# Review of a two-helix binder on an RpiR family regulator

## The covered surface

The binder lay across a largely helical face of the target, an RpiR family transcriptional regulator from Spirochaetota. At the centre of that face was a greasy strip on one target helix, dotted with basic side chains. A short loop rich in small polar residues bordered it on one side, and a patch of aromatic and aliphatic residues from the target's first stretch bordered it on the other. RpiR family proteins are bacterial regulators that typically pair a DNA-binding domain with a sugar-phosphate-binding domain.

Every structure and every binding outcome below was computed from predicted interfaces; nothing here has been measured.

Target sequence: MQKQFNSTGKRILLQNYDIQKKEYKMDGPDNIEGAFVSVNAHLHTLSESERKIADYVYKNPKKTLYYTVRELGKQSGSSQAAVIRFCKRIGFGSFSNFKLRLARDVFRDSDERYIPDLELESEKSAIQVINGVVERTQRALSSLKSTLDPDSVNQAVQAMRAANSIKLFGIGASGVVAYDFMQKLIRLGLPAFYTSDTDLQLTAASMIHEADVAFVTSYSGENTVMIEIAKQAKSKKATVISLTMESENPVRSSADIALLVPSSERIYRPGAATSRINQLAVIDMLYTLMVSNNLDDSITSIEQTMAVTHRGIQKNQ

Starting binder sequence: MSRRRERRRQRRELREFAQFEYREFEKIAKDPGVSPEEKREARRDFEQMLRSFFKIMRELERRR

Folding the sequences together gives this model.
Amino acid sequence: MQKQFNSTGKRILLQNYDIQKKEYKMDGPDNIEGAFVSVNAHLHTLSESERKIADYVYKNPKKTLYYTVRELGKQSGSSQAAVIRFCKRIGFGSFSNFKLRLARDVFRDSDERYIPDLELESEKSAIQVINGVVERTQRALSSLKSTLDPDSVNQAVQAMRAANSIKLFGIGASGVVAYDFMQKLIRLGLPAFYTSDTDLQLTAASMIHEADVAFVTSYSGENTVMIEIAKQAKSKKATVISLTMESENPVRSSADIALLVPSSERIYRPGAATSRINQLAVIDMLYTLMVSNNLDDSITSIEQTMAVTHRGIQKNQ
Amino acid sequence: MSRRRERRRQRRELREFAQFEYREFEKIAKDPGVSPEEKREARRDFEQMLRSFFKIMRELERRR
């Protein structure tokens, strides 16, 4: 759908409309916020049918942008009339205006989406912030227990232990997760590789072979580089293990073993910290299972790496 | 990636979205099965969205 709108002709048409129409009066400068600030501010006033719409929009903001009123009513399990009431109740005069404000949220820089929602937390003390962050984190980890499939975890561990090498892939926040796992695998004596250089990741994927594991981290599963890497690894018959959110996504679809985390991220208050914590928890679960399955060998490898790092300090007779 | 490049991307994506909304409005405006009153309402709704669009574009141009 979005590919059909990538032309200069579309931009020209919008400008022609503005020229051919009466000049619109622009209000003075003011703070035009996204839709989620308004939804959050009015949550307690929404009816049950309107709450279903809010819940759907939180979970599916990109899809919502391209829906009609009828489609959103249907997809949210509500009605056209409820969608119209929802938009008015949260302060927008029309569905089109609501969608534009939602588009502002959706098209924000991913780094900007990691900023906490300070407008909803403006009167909080340090202890209130600490308690709030801890509570949200606990909920995210509890959801992981029901989302993560134990059989998939076991399969991933077995595949990685059998592999000739383990090639890890990820960028941005997911790159941090991939790097963390590489360090743990190396301490276990396993042949793991990760680089933050995207061109080198693509190169490594192009040279992968059937005895290797490709471990692909991508929370959304929609990053074009990660999609290409997963496809390359699959075409080479390597075992593809994915770590993504539980929603259907192209990276997950290319995986032989799909490890899933909850899809709980909110756009205005993105759960980037929450999604990263859940991904790191999966890494810790994989690592712990690998250690406990081969306890004596794992301890030996860990002790060997410790001895090397302390060699200069404890050099004695 | 620089903030200037990111602001340019956001403006481009919002323009493309506004163009999509214009085409959806045009479908209503040209549909013989839609009453003249409904067509006028759709035009008013699109124009209200367009006012918000220009405010957002102005804000994105100011933020450097």

The starting binder, a 64-residue minibinder, used both of its helices. On helix 1, binder F17 sat at the core, against target L65, K99, L100, A103 and F107, while binder E21 formed a salt bridge with target K99. On helix 2, binder M49, F53 and I56 covered target L100 and its neighbours, and binder E59 paired with target R104. This design was the first baseline.

## Helix 1 and its partners across the groove

Round 1 combined E6L+F25E+I56R. It would seem that E6L+F25E+I56R leaves predicted affinity for the target much lower, so the baseline stood. Binder E6 had sat near target D109, a meeting of like charges, and F25 had only grazed target Y17. I56 had been buried against target I32, L100 and R104. The model found no trustworthy placement for the variant, so its new contacts cannot be read. A likely contributor was I56R, which put a positive charge where the baseline had a greasy residue beside target R104.

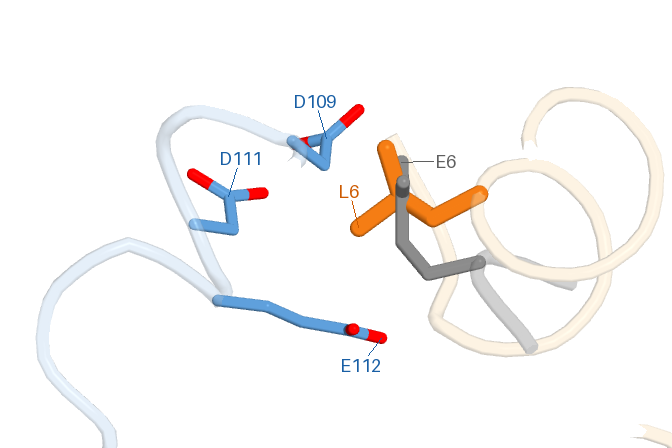
Close-up of E6L near target D109, D111 and E112, with the old side chain in gray, the new one in orange and the target's residues in blue. Dashes in these pictures mark polar contacts in a single prediction; only those that persist from model to model count as bonds in the text.

Round 2 tried Y22W+F53N. Bearing the Y22W+F53N substitutions, the binder was predicted to bind the target far less strongly, and the baseline was kept. Binder Y22 had rested on target Y17, and binder F53 on target L100. Again no dependable pose emerged. Asparagine is smaller and more polar than phenylalanine, so F53N probably suited the greasy L100 poorly, though the round did not separate it from the bulkier tryptophan at 22.

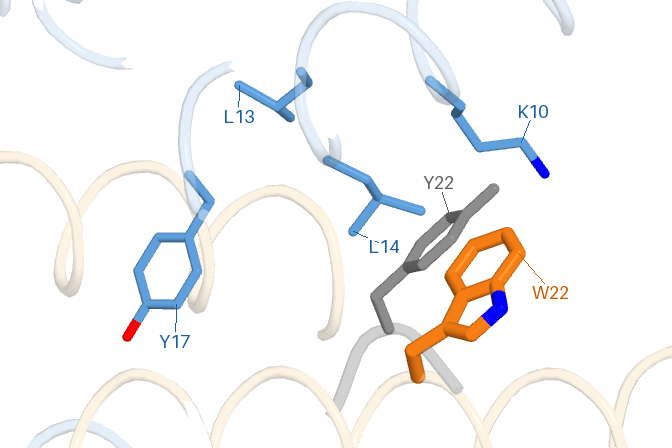
Close-up of Y22W with target K10, L13, L14 and Y17.

Round 3 tested E13K+F20Y. Variant E13K+F20Y on the binder; predicted affinity increased relative to the running best, and the pair became the new baseline. Binder residue 13 leaned on target F107 both before and after, despite its reversed charge. Binder residue 20 kept its place against target Y66 and added a hydrogen bond to that residue's backbone, while binder F17 also came to touch Y66. The tyrosine's added hydroxyl plausibly helped, since it supplied a polar contact without giving up the aromatic ring, but the two mutations were never scored apart.

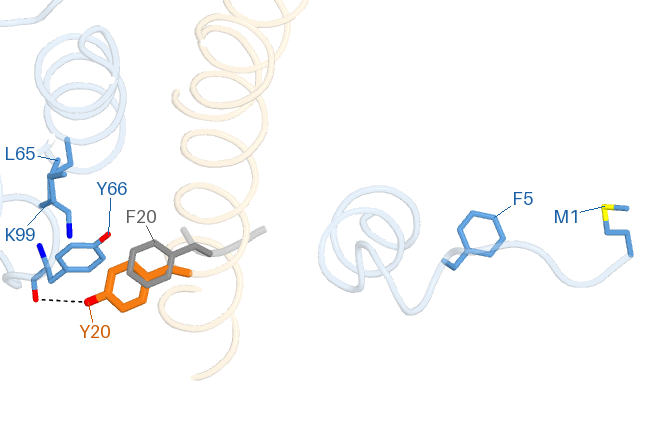
Close-up of F20Y with target M1, F5, L65, Y66 and K99.

## The polar loop and the Y66 patch

Round 4 brought in R9V+R43Q+Q48T. Note: R9V+R43Q+Q48T is expected to leave the complex with the target about unchanged, so the baseline was retained. Binder R9 lost its hydrogen bond to the backbone of target F107, and R43 gave up a marginal touch on target Y17. At 48, threonine lost glutamine's hydrogen bond to target S94 but still lay against S94 and N97. The pose moved, and new hydrogen bonds appeared from binder Q10 to the backbone of target R104 and from binder D45 to target S94 and the backbone of S96. These polar gains may have offset the polar losses.

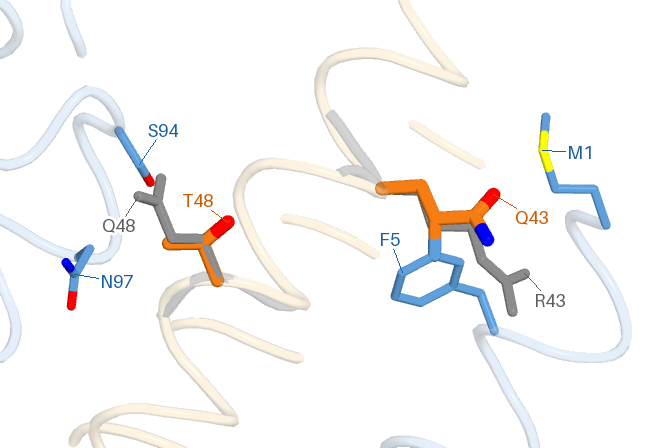
Close-up of R43Q and Q48T, the old binder laid onto the new pose, with target M1, F5, S94 and N97.

Round 5 changed Y20A+F54S+K55T. Our model estimated that Y20A+F54S+K55T diminished binding, and the baseline did not change. Alanine at 20 reached nothing steadily, which cost the binder both the packing and the hydrogen bond at target Y66; binder F17 drew away from Y66 too. Serine at 54 only brushed target Y24, where phenylalanine had rested firmly. Threonine at 55 still met target I32. The shared theme was lost aromatic bulk at 20 and 54, which probably mattered more than the swap at 55.

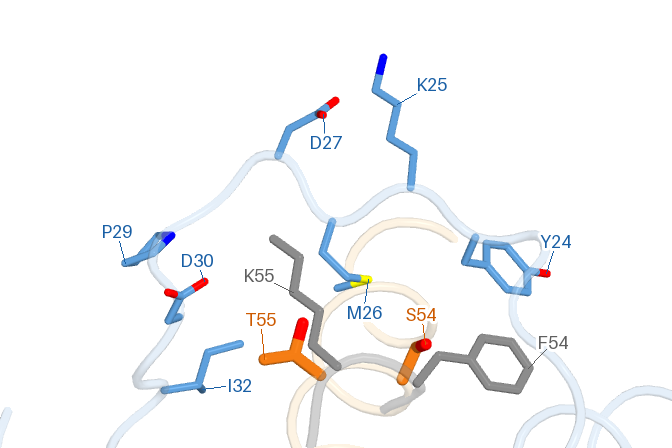
Close-up of F54S and K55T with target Y24, K25, M26, D27, P29, D30 and I32.

Round 6 paired A18G+F46L. It would seem that A18G+F46L leaves predicted affinity for the target lower, and neither mutation was adopted. Neither binder A18 nor F46 had held a steady target contact in the baseline. Afterwards G18 skimmed target F5, L46 lay against target L13, and binder F17 gained target F107. In the shifted pose, however, binder F54 let go of target Y24. The contacts do not settle why the result fell, since more were gained than lost.

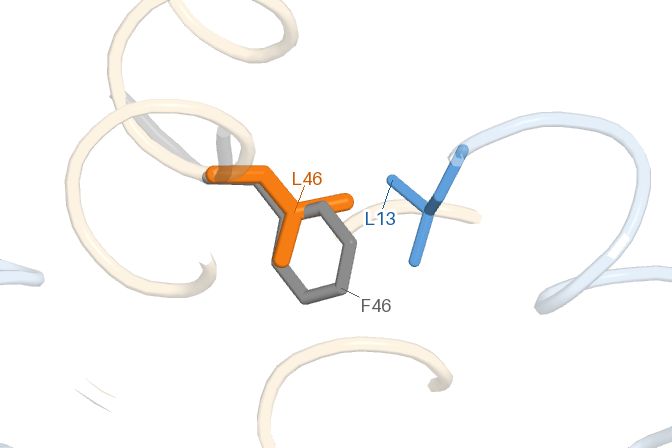
Close-up of F46L, the old binder laid onto the new pose, with target L13.

Round 7 examined Y20L+D45N. Bearing the Y20L+D45N substitutions, the binder was predicted to bind the target less strongly, so the baseline held. Leucine at 20 made only slight contact with target Y66 and lacked the hydrogen bond to its backbone. Binder residue 45 stayed against target S94 with its negative charge removed, and binder F54 again lost target Y24 as the pose moved. Leucine is greasy but neither aromatic nor polar, which may be why it was a poor stand-in for tyrosine here; the part played by D45N is unknown.

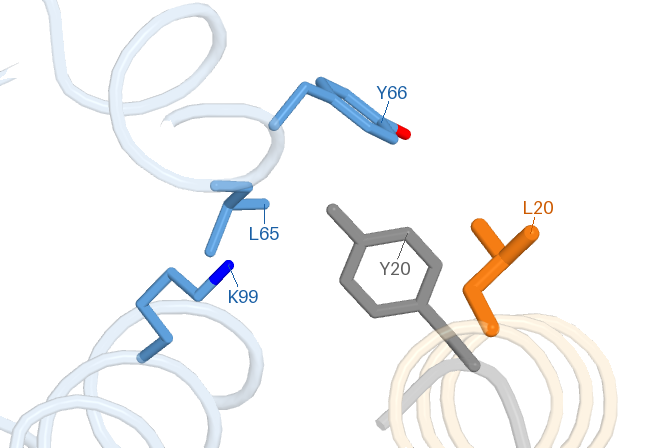
Close-up of Y20L with target L65, Y66 and K99.

## The outer edge at Y24 and I32

Round 8 introduced F54Y+K55E. Variant F54Y+K55E on the binder; predicted affinity roughly matched to the running best, which therefore stayed in place. Tyrosine at 54 kept target Y24 and added target M26. Glutamate at 55 lay against target I32 just as lysine had, despite the opposite charge. This edge probably tolerated both changes because the aromatic ring at 54 and the contact at 55 were preserved.

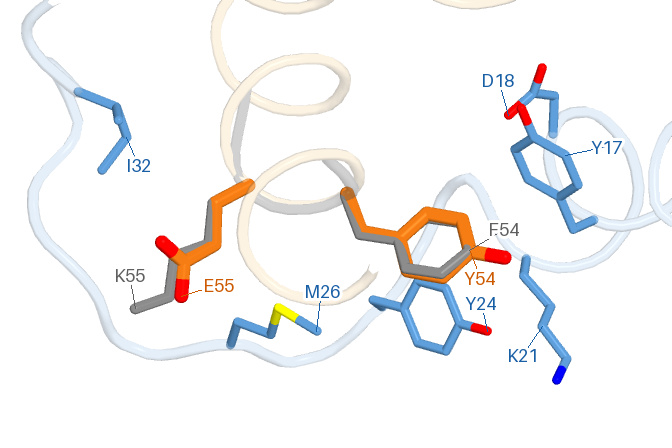
Close-up of F54Y and K55E, the old binder laid onto the new pose, with target Y17, D18, K21, Y24, M26 and I32.

Round 9 made E21G+Y22L+I56V. Note: E21G+Y22L+I56V is expected to weaken the complex with the target severely, and the baseline survived. Binder E21 had held a salt bridge with target K99, Y22 had rested on target L13, and I56 had covered target I32, L100 and R104. The model could not place the variant reliably. All three replacements were smaller, and glycine also removed the charge that answered K99, a plausible though unproven source of the loss.

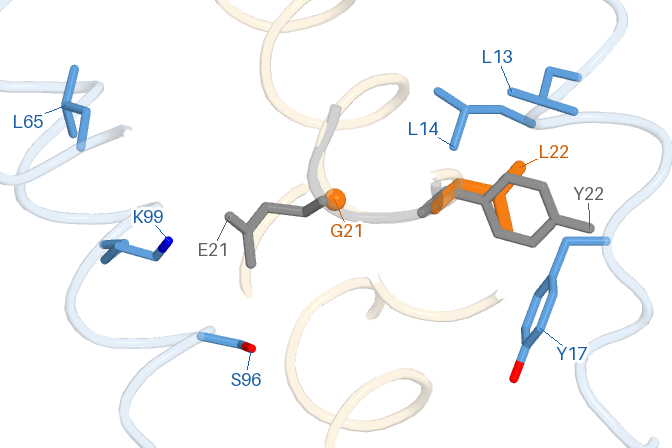
Close-up of E21G and Y22L, the variant laid onto the earlier design's pose, with target L13, L14, Y17, L65, S96 and K99.

Round 10 joined Q10H+Q48I+I56M. Our model estimated that Q10H+Q48I+I56M boosted binding, and all three mutations were carried into the new baseline. Histidine at 10 formed a hydrogen bond to the backbone of target R104 and touched target F107 as well as R108, where glutamine had met only R108. Isoleucine at 48 lost the hydrogen bond to target S94 but still covered S94 and N97, and methionine at 56 kept all of isoleucine's partners. With the pose shifted, binder L14 reached target R104, F17 regained target F107, and the backbone of binder D45 bonded to target S94; the hydrogen bond from binder R9 was lost. The fuller contact around F107 and R104 may explain the gain, but no single mutation can claim it.

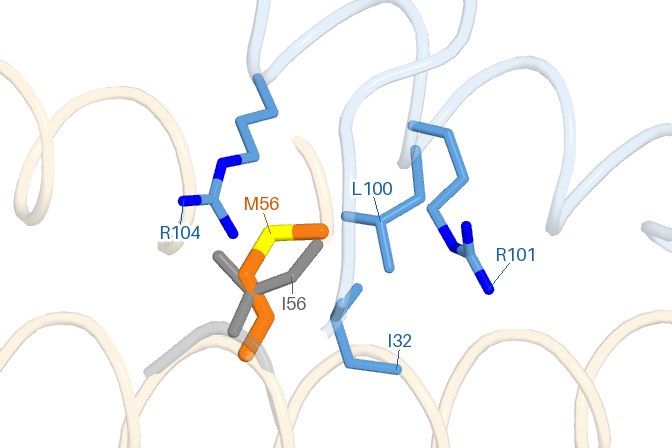
Close-up of I56M, the old binder laid onto the new pose, with target I32, L100, R101 and R104.

## The L13 pocket and the basic residues K99 and R104

Round 11 carried Y22E+E61A+R63Q. It would seem that Y22E+E61A+R63Q leaves predicted affinity for the target far lower, and the baseline was untouched. Binder Y22 had rested on target L13, E61 had no steady partner, and R63 had sat near the like-charged target R104. No pose could be trusted for the variant. The glutamate at 22 was a natural suspect, because it set a charge against a greasy leucine.

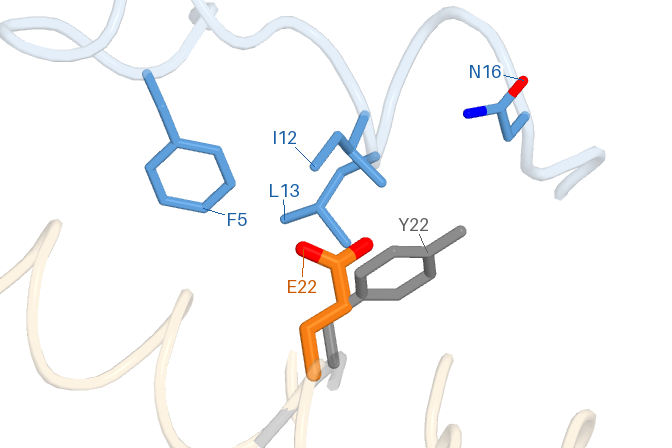
Close-up of Y22E, the variant laid onto the earlier design's pose, with target F5, I12, L13 and N16.

Round 12 tested E21M+E59Q. Bearing the E21M+E59Q substitutions, the binder was predicted to bind the target far less strongly, so it was set aside. Binder E21 had formed a salt bridge with target K99 and a hydrogen bond to target S96; methionine lay against target K99, L100 and A103 instead. Binder E59 had paired with target R104, while Q59 bonded to the backbone of target D111. The binder had settled in a different pose. Losing two negative charges that faced basic residues is a reasonable explanation.

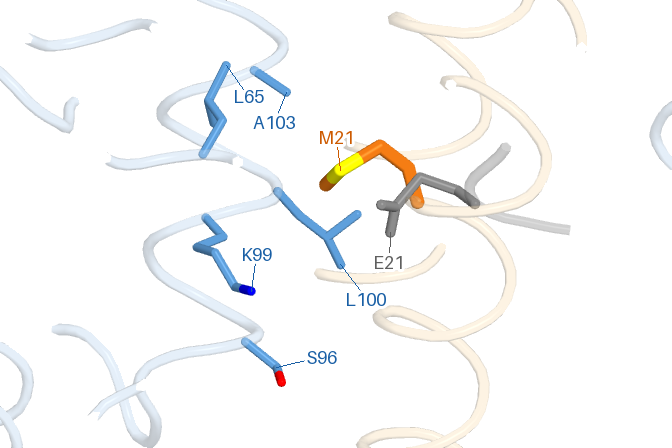
Close-up of E21M with target L65, S96, K99, L100 and A103.

Round 13 put together E6R+Y22E+F53Y. Variant E6R+Y22E+F53Y on the binder; predicted affinity sharply decreased relative to the running best, which remained the baseline. E6R replaced a negative charge near target D109 with a positive one, which on charge alone looked favourable. Y22 had covered target L13, and F53 had covered target F5 and L100. The model offered no pose firm enough to interpret. Any benefit at 6 was evidently outweighed, perhaps by the charge at 22.

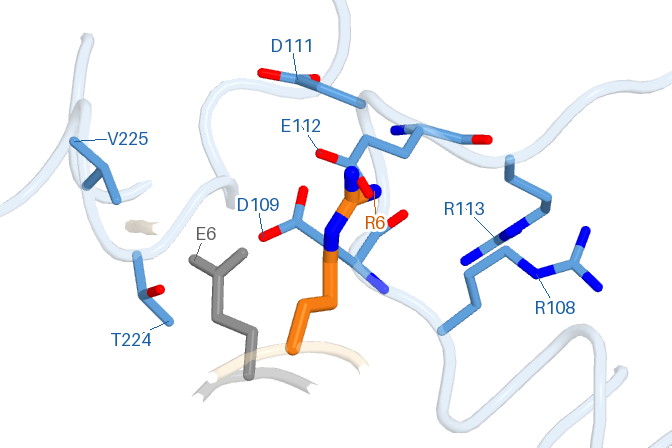
Close-up of E6R, the variant laid onto the earlier design's pose, with target R108, D109, D111, E112, R113, T224 and V225.

Round 14 used Y22E+F53Y+E61A. Note: Y22E+F53Y+E61A is expected to weaken the complex with the target greatly, and the baseline was kept. Once more the variant lacked a believable pose. Binder E61 had no steady target contact to lose, so the trouble more likely lay at 22, 53 or both. Tyrosine at 53 would have brought a polar hydroxyl towards greasy target F5 and L100, but it had only been tried alongside Y22E.

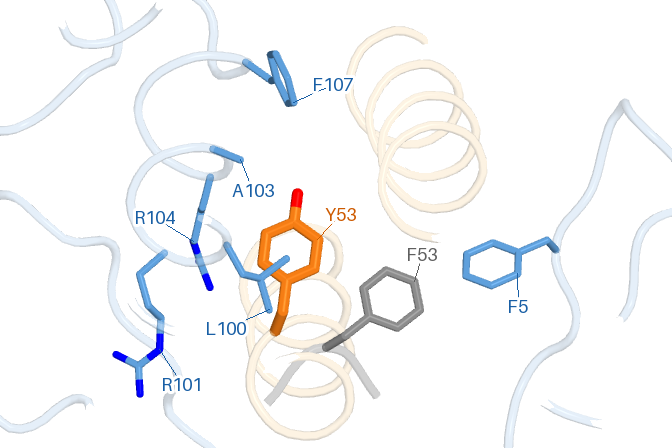
Close-up of F53Y, the variant laid onto the earlier design's pose, with target F5, L100, R101, A103, R104 and F107.

## Back along helix 2

Round 15 combined D45H+M49W. Our model estimated that D45H+M49W strongly diminished binding, and the baseline stayed. Binder D45 had bonded to target S94 and to the backbones of target F95 and S96; histidine there held nothing steadily. Tryptophan at 49 kept target S96, N97 and L100 and even added a hydrogen bond to the backbone of S96. Elsewhere, binder L14 lost target R104, F17 lost L100, and E21 lost its bond to S96. The bulk of tryptophan may have pushed the binder out of register, though the missing aspartate could equally have contributed.

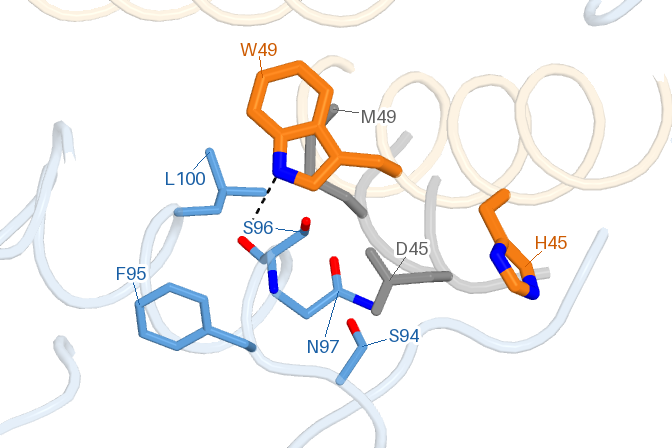
Close-up of D45H and M49W with target S94, F95, S96, N97 and L100.

Round 16 tried K55A+E59Q. It would seem that K55A+E59Q leaves predicted affinity for the target about where it was, so nothing was carried forward. Alanine at 55 no longer reached target I32, and glutamine at 59 replaced the salt bridge to target R104 with a hydrogen bond. The pose shift also cost binder D45 its side-chain hydrogen bonds to target S94 and the backbones of F95 and S96. Glutamine probably sufficed at 59 because it stayed polar and kept R104 as its partner. That shifted suspicion for round 12 towards E21M.

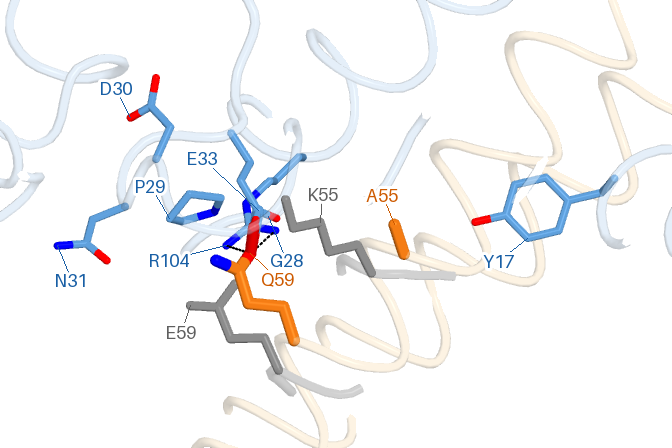
Close-up of K55A and E59Q with target Y17, G28, P29, D30, N31, E33 and R104.

Round 17 assembled Y20F+F54L+M56F. Bearing the Y20F+F54L+M56F substitutions, the binder was predicted to bind the target far less strongly, and the baseline was not replaced. Phenylalanine at 20 still lay against target Y66, leucine at 54 picked up target I19 and M26, and phenylalanine at 56 kept methionine's partners while adding target R101. The contacts alone do not account for so large a drop. The rigid bulk at 56 may have been hard to fit, but that is only a guess.

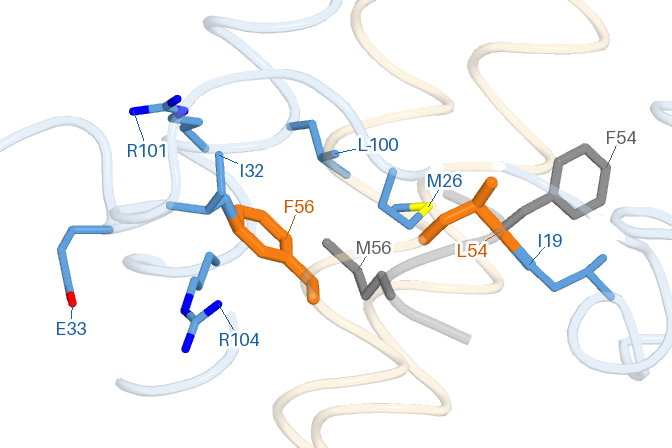
Close-up of F54L and M56F with target I19, M26, I32, E33, L100, R101 and R104.

## The resulting design

The best-ranked design was the baseline set in round 10. It carried E13K, F20Y, Q10H, Q48I and I56M, and was predicted to bind better than the starting binder.

Final binder sequence: MSRRRERRRHRRKLREFAQYEYREFEKIAKDPGVSPEEKREARRDFEIMLRSFFKMMRELERRR

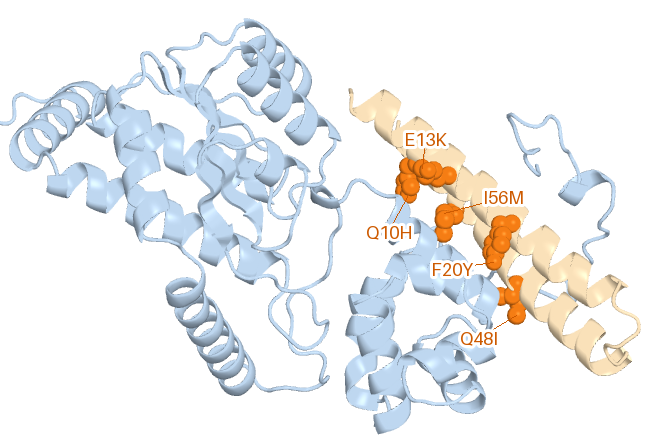
The whole final complex, with the target in pale blue, the binder in pale orange and the side chains that differ from the start shown as orange spheres.

## What this target wants from a binder

The predictions favor a greasy core over target L100, A103 and F107, framed by polar and charged side chains. Binder F17 and L14 supplied much of that core and were never mutated, so their importance is inferred from contacts alone. Position 56 did well with isoleucine or methionine; arginine, valine and phenylalanine all appeared in badly losing rounds, always in company.

Position 20 appears to want an aromatic side chain against target Y66. Alanine and leucine both came with losses, while phenylalanine served in the starting design but returned in a losing trio. Tyrosine at 22 is best left alone: tryptophan, leucine and glutamate each accompanied a large drop, although never by themselves. Phenylalanine at 53 deserves similar caution, but every change there came with a change at 22.

A negative charge at 21 suits target K99, and both glycine and methionine there accompanied large losses. At 59, either glutamate or glutamine can serve target R104. Aspartate at 45 is the safer choice beside the S94 loop, yet its side-chain hydrogen bonds were lost in round 16 without a clear penalty, so they may not be essential.

There is more freedom at 48, where glutamine, threonine and isoleucine all held up, and at 55, where alanine and glutamate matched lysine. Tyrosine can replace phenylalanine at 54. Histidine at 10 and lysine at 13 arrived with gains, but neither was isolated. The like charges of binder E6 and target D109 remain an open question, because both attempts to relieve them came with riskier changes. Above all, the predictions advise against placing charge at 22 or 56, stripping it from 21, or trimming the aromatic ring at 20.